# Side-chain changes in an antibody Fv against a Lactococcus XRE family regulator

The antibody covers a surface of helices and loops on an XRE family transcriptional regulator from Lactococcus. Leucine, isoleucine and tyrosine side chains offer nonpolar contact there, alongside asparagines, accessible backbone groups and several charged residues, most of them basic. All structures and binding effects described here are computed estimates that await experimental testing.

Target sequence: MMLKDRLKISRINANLTQKQMATLLNISQPYYAKWESGERNPKGDNIQKLSEILNVSPDYLQGRDDGLEDIIEVLKEKTLSEEDKQEIIALLNTYLTNK

Starting Fv: VH: DVQLQESGPSLVKPSQTLSLTCSVTGDSTTSEQISWIRKFPGNRLEYMGYVLDDGTTGYNPSLKSRISITRDTSKNQYYLDLNSVTTEDTATYYCANMFFDYWGQGTLVTVSA VL: DIVLTQSPATLSVTPGNSVSLSCRASQSVNNFLHWYQQKSHESPRLLIKFTSRLESGIPSRFSGSGSGTDFTLSINSVETEDFGMYFCQQNYDKPVTFGGGTKLEIK

Backbone model:
Amino acid sequence: MMLKDRLKISRINANLTQKQMATLLNISQPYYAKWESGERNPKGDNIQKLSEILNVSPDYLQGRDDGLEDIIEVLKEKTLSEEDKQEIIALLNTYLTNK
Amino acid sequence: DVQLQESGPSLVKPSQTLSLTCSVTGDSTTSEQISWIRKFPGNRLEYMGYVLDDGTTGYNPSLKSRISITRDTSKNQYYLDLNSVTTEDTATYYCANMFFDYWGQGTLVTVSA
Amino acid sequence: DIVLTQSPATLSVTPGNSVSLSCRASQSVNNFLHWYQQKSHESPRLLIKFTSRLESGIPSRFSGSGSGTDFTLSINSVETEDFGMYFCQQNYDKPVTFGGGTKLEIK
């Protein structure tokens, strides 16, 4: 997932419009929109401020997360019973212990 | 790091235009936004406005048509023009980056006949 | 405009004691309230962002709290380098506004 996509997802998850983001950043809405379209990339300092506004890690926005979020996404796509969840936990514990 | 430095005249006569320059240096020679803030005698701070690296601006409505903020990308310099000044415009003027974590040292401008 | 009212205007403290500075907003600014220190002949310095997040390089004796309209900057065990002006600032709604400041001075 590219920065522009992670930025958009994070904004939507925070229930913020692009206009609200622009106000919080003290920029114009069209200027912010260029970050979400990929026409421009925010600089490193802006990535830090974006992460603070959106309450996500800077590493997530930059695609440098540890990869656990991909695993969580896969699990969320499934309808899991409590029994299924306990079995998955047991399998993870077995794998990590014998690794 | 970004470093900012204000320069310009320290004395301006009423009805003239106050013109200041912010010079920006550091890791990146281009800032995405430069803002101007002023501090009046008595320690009141007023946000004046910004210019973005694409040239668009946003001004405090209290300054309306008196203010102009511009930039010269080739010199990495940013300019404040405040028209028709009065003694009430006497203040220390600062430039700052987008999130106000870097400020210039400030320059005192006195408006006096 | 969102008005930020800081109190007290002046606060006298003996080094080693703790203090709290108040900032009240005329309407909710959610958590988009930031704190700055300005010592004599210096530029403002960002201390606290988003109500309670300590800026890098700022001593842990500084902390922030509050939400909505009522915010507090606390300094635990004030040191001599802490004397100066303190301002709150909001960026929740345009235009950006600052509080009137609190002067922290030696008792």

Binder residues carry the prefix H: for the heavy chain or L: for the light chain, and unprefixed residues belong to the target. Numbering is sequential along each chain and follows no antibody scheme. Each round is compared with the current lead, initially the starting Fv.

## Round 1: H:T30E

H:T30, in CDR-H1, makes a backbone hydrogen bond to K43. It would seem that H:T30E leaves predicted affinity about where it was. The glutamate only grazes K43, so its charge apparently finds no useful partner. The change is not kept.

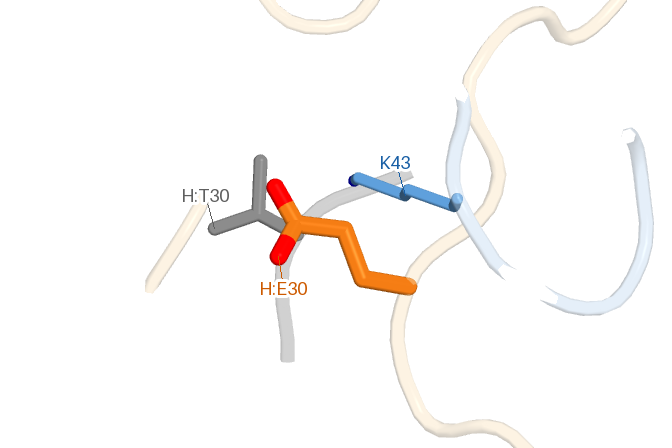
H:T30E beside K43, with the old side chain in gray, the new one in orange and the target residue in blue. Throughout, dashed lines are the polar contacts of just the one model drawn; a bond that most other predictions lack is treated as absent in the text.

## Round 2: H:T56I

H:T56, in CDR-H2, has marginal contact with S28. If H:T56I is made, modelled binding is likely to be poorer. The variant cannot be placed reliably on the target, and the faint original contact does little to explain why. Threonine stays.

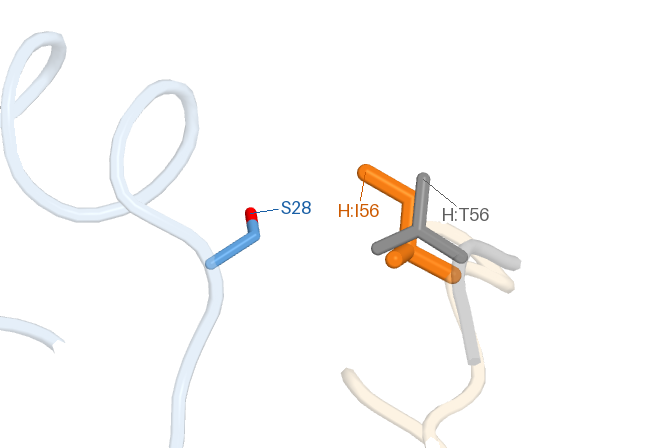
H:T56I with target residue S28.

## Round 3: L:K94Y

L:K94, in CDR-L3, rests against T23. Once L:K94Y is in the sequence, affinity is predicted to be lower. No dependable binding geometry emerges. A rigid ring may be a poor substitute for the flexible, positively charged lysine, which is retained.

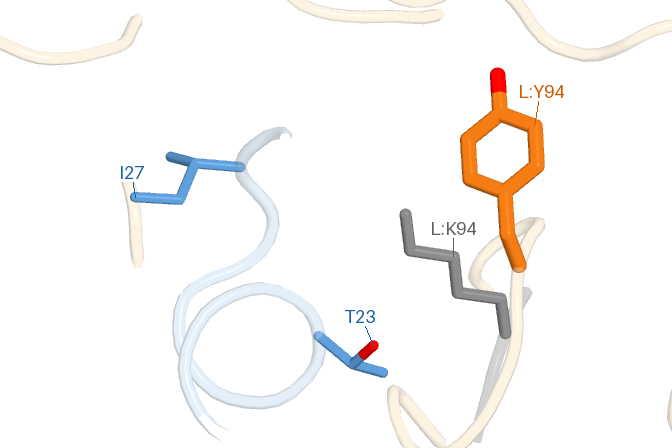
L:K94Y with target residues T23 and I27.

## Round 4: L:N91D

L:N91, also in CDR-L3, hydrogen-bonds to the backbone of L24. It would seem that L:N91D leaves computed affinity lower, and the variant's contacts are uncertain. Asparagine can donate a hydrogen bond to a backbone carbonyl, whereas the similarly shaped aspartate cannot, which plausibly accounts for the loss. The change is dropped.

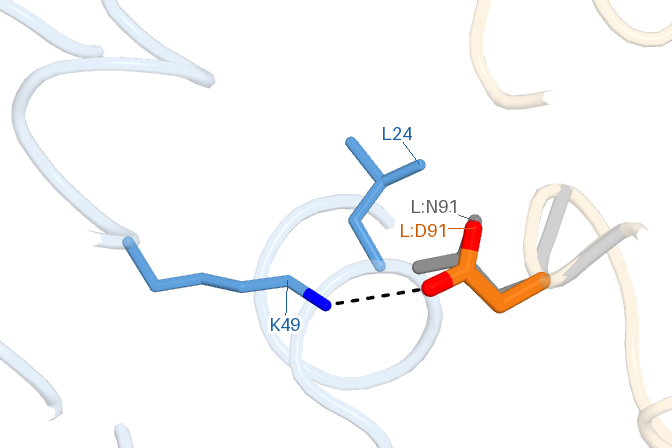
L:N91D with target residues L24 and K49.

## Round 5: L:K94D

This change shortens the side chain lying against T23 and reverses its charge. If L:K94D is made, binding is expected to be poorer. The complex is again ill defined. Since neither tyrosine nor aspartate serves, lysine's reach, flexibility or charge may matter, and it remains in place.

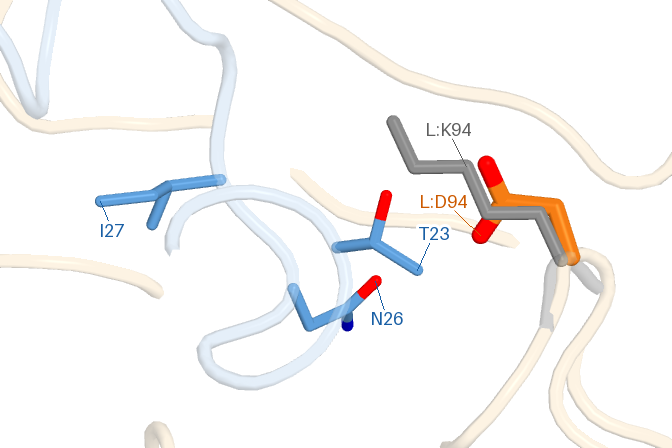
L:K94D overlaid on the earlier design's pose, with T23, N26 and I27.

## Round 6: H:Y50F

H:Y50, in CDR-H2, lies against N26 and I27. Once H:Y50F removes its hydroxyl, predicted affinity is lower. The variant has no trustworthy placement, but the result suggests that the ring alone is insufficient beside this partly polar loop. Tyrosine stays.

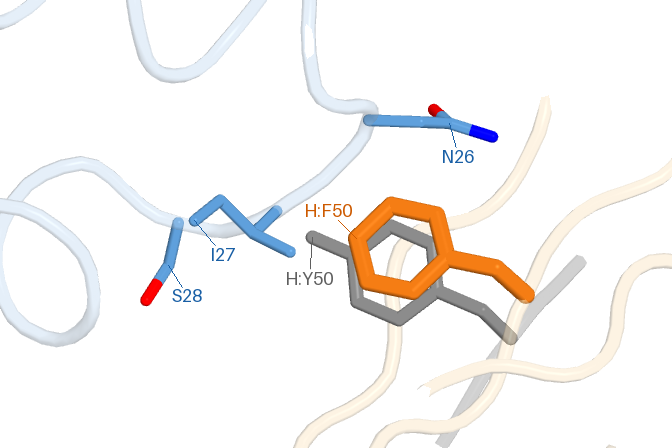
H:Y50F with target residues N26, I27 and S28.

## Round 7: L:R53S

L:R53, in CDR-L2, hydrogen-bonds to the backbone of E52. It would seem that L:R53S leaves modelled affinity essentially unchanged. Serine makes no persistent contact with the target, so the arginine's bond probably contributes little. The current lead keeps arginine.

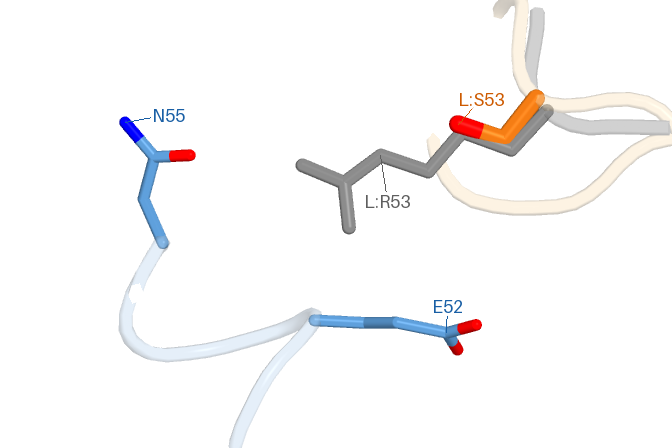
L:R53S with target residues E52 and N55.

## Round 8: H:Y50T

Here a short, hydroxyl-bearing side chain replaces the tyrosine covering N26 and I27. If H:Y50T is made, computed binding is likely to be poorer. The new contacts cannot be assigned with confidence. Threonine presumably neither fills the ring's space nor carries its hydroxyl as far, and it is set aside.

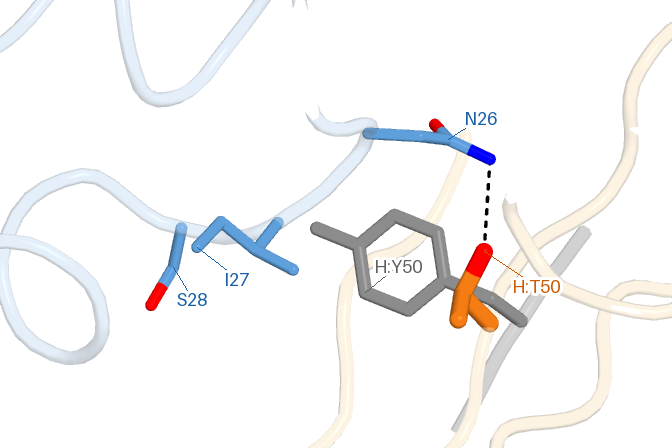
H:Y50T with target residues N26, I27 and S28.

## Round 9: H:L52H

H:L52, in CDR-H2, sits against I27 and Y31. Once H:L52H is in the sequence, affinity is expected to be lower. The bound arrangement is uncertain, but a polar, rigid imidazole may suit this hydrophobic patch less well than an aliphatic chain. Histidine is not adopted.

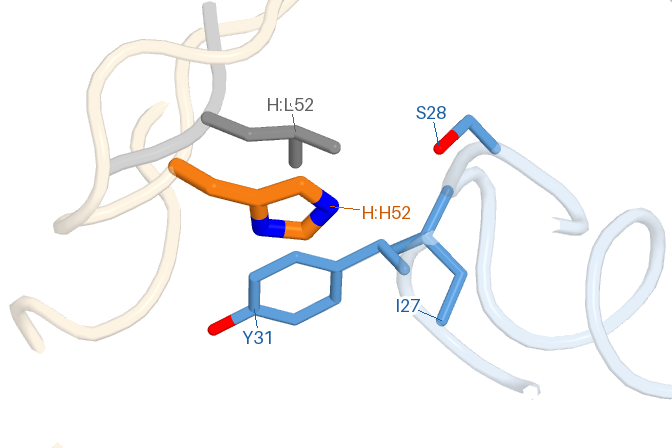
H:L52H with target residues I27, S28 and Y31.

## Round 10: H:L52F

Phenylalanine offers a larger nonpolar replacement for the same leucine on I27 and Y31. It would seem that H:L52F leaves predicted affinity far lower, with no reliable model of the complex. Together with histidine, this suggests that the site accommodates flat rings poorly, whatever their polarity. The starting Fv remains the current lead.

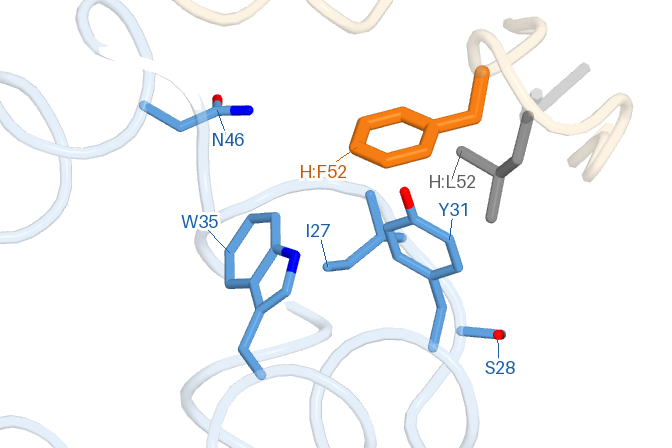
H:L52F with target residues I27, S28, Y31, W35 and N46.

## Round 11: H:T29S

H:T29, in CDR-H1, has no lasting contact with the target. If H:T29S is made, modelled binding is likely to be better. Serine merely brushes D45, too little to explain the gain, although losing the methyl group may let the loop settle more comfortably. This variant becomes the current lead.

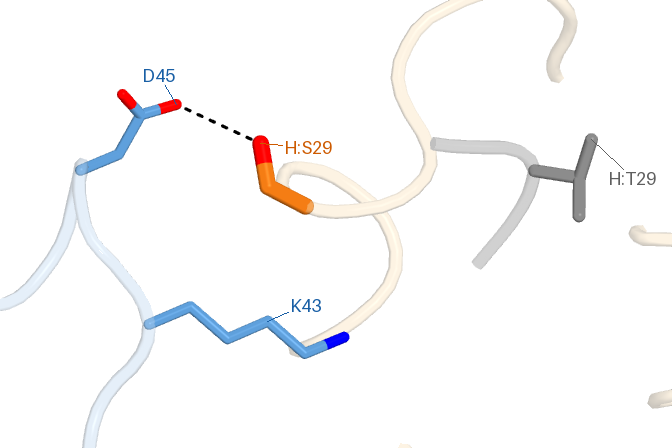
H:T29S with K43 and D45, the earlier binder overlaid on the variant's pose.

## Round 12: H:Y50W

In the current lead, H:Y50 contacts N26 and I27 and also hydrogen-bonds to the backbone of S28. Once H:Y50W is in the sequence, computed affinity is far lower, and the binder's position is unresolved. Tryptophan is bulkier and, like phenylalanine and threonine, lacks a ring tipped with a hydroxyl, the combination this site appears to favor. Tyrosine is retained.

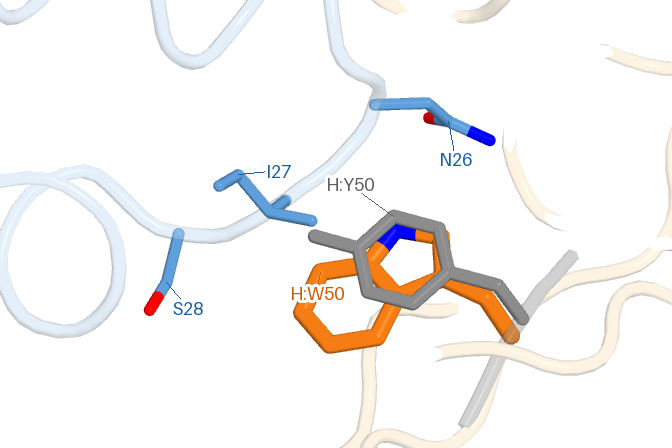
H:Y50W with target residues N26, I27 and S28.

## Round 13: H:L52M

This change replaces the branched leucine on I27 and Y31 with an unbranched side chain. It would seem that H:L52M leaves predicted affinity higher. Methionine keeps both partners. Nearby, H:S29 now leans on K43 and H:E32 gains a hydrogen bond to Y31, while packing is lost between H:D53 and Y31 and between L:F32 and I53.

A flexible, nonpolar chain may adapt to this patch better than leucine or either ring, allowing CDR-H1 to engage more closely. H:L52M joins H:T29S in the current lead.

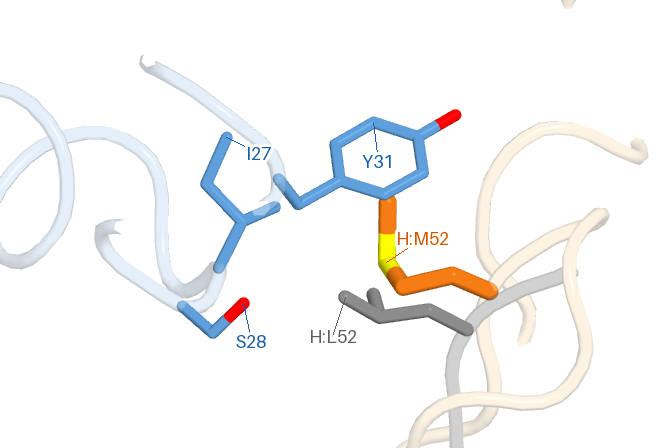
H:L52M with target residues I27, S28 and Y31.

## Round 14: L:V96H

L:V96, in CDR-L3, lightly touches N26. If L:V96H is made, binding is predicted to be poorer. Histidine nevertheless presses against N26 and hydrogen-bonds to the backbone of T23, while L:K49 loses its packing against E52. The cost of accommodating a larger polar group may outweigh the added contacts. Valine stays.

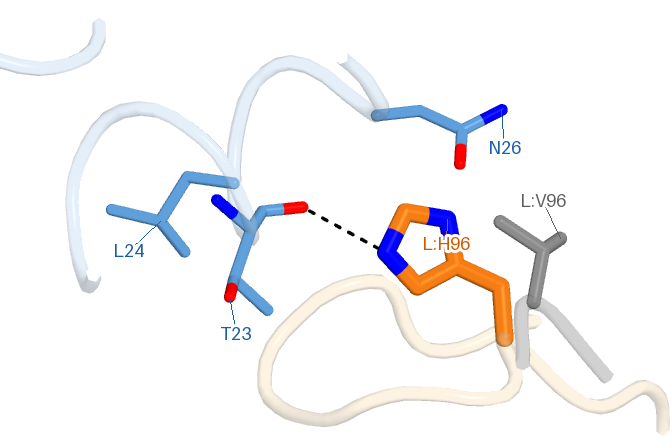
L:V96H with target residues T23, L24 and N26.

## Round 15: H:F99L

H:F99, in CDR-H3, lies against L25, N46 and K49 of the target. Once H:F99L is in the sequence, affinity is predicted to be far higher. Leucine retains L25 and K49. Its neighbor H:M98 picks up N46, gives up L25 and gains a backbone hydrogen bond to K49. In the light chain, L:F32 regains I53, and L:K49 no longer packs against E52 or sits near the target's like-charged K49.

The smaller side chain may let the interface reseat with less crowding and less repulsion between lysines. The change is carried forward.

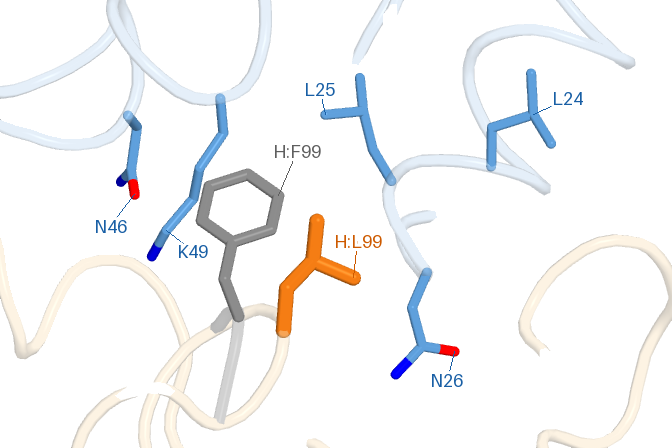
H:F99L with target residues L24, L25, N26, N46 and K49.

## The combined design: H:T29S/H:L52M/H:F99L

The best design overall carries H:T29S/H:L52M/H:F99L. It is predicted to bind far better than the starting Fv, and its interface is modelled with confidence.

Final Fv: VH: DVQLQESGPSLVKPSQTLSLTCSVTGDSSTSEQISWIRKFPGNRLEYMGYVMDDGTTGYNPSLKSRISITRDTSKNQYYLDLNSVTTEDTATYYCANMLFDYWGQGTLVTVSA VL: DIVLTQSPATLSVTPGNSVSLSCRASQSVNNFLHWYQQKSHESPRLLIKFTSRLESGIPSRFSGSGSGTDFTLSINSVETEDFGMYFCQQNYDKPVTFGGGTKLEIK

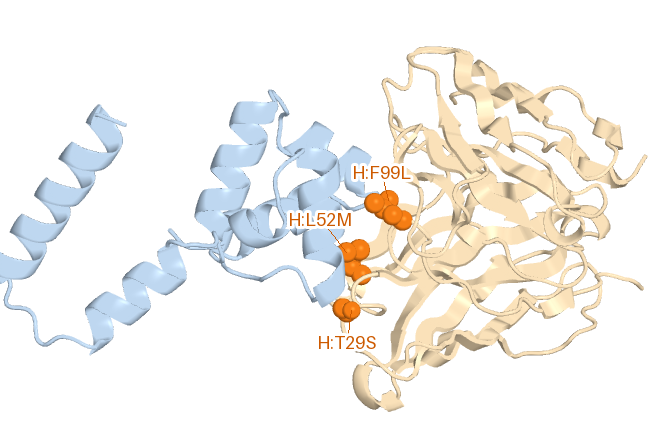
The whole final complex, with the target in pale blue, the binder in pale orange and side chains that differ from the start as orange spheres.

## What this target wants from a binder

The predictions favor nonaromatic, hydrophobic side chains at two key positions: methionine at H:52 against I27 and Y31, and leucine at H:99 against L25 and K49. They favor tyrosine at H:50, which both covers N26 and I27 and bonds to the S28 backbone, and serine at H:29, which ends up against K43 and G44. In CDR-L3, they prefer a hydrogen-bond donor at L:91, lysine at L:94 and compact valine at L:96.

Other modelled contacts come from positions that are never varied, so their importance is inferred. H:E32 hydrogen-bonds to Y31, W35 and N46. Salt bridges join H:D53 to R40 and K43, H:D54 to K34, H:D101 to K49, and L:K49 to E52, while L:F32 and L:F50 cover I53.

The predictions argue against rings at H:52, replacing H:Y50 or L:K94, isoleucine at H:56, aspartate at L:91 and histidine at L:96. Overall, they favor modest adjustments of size and flexibility that preserve the surrounding polar contacts.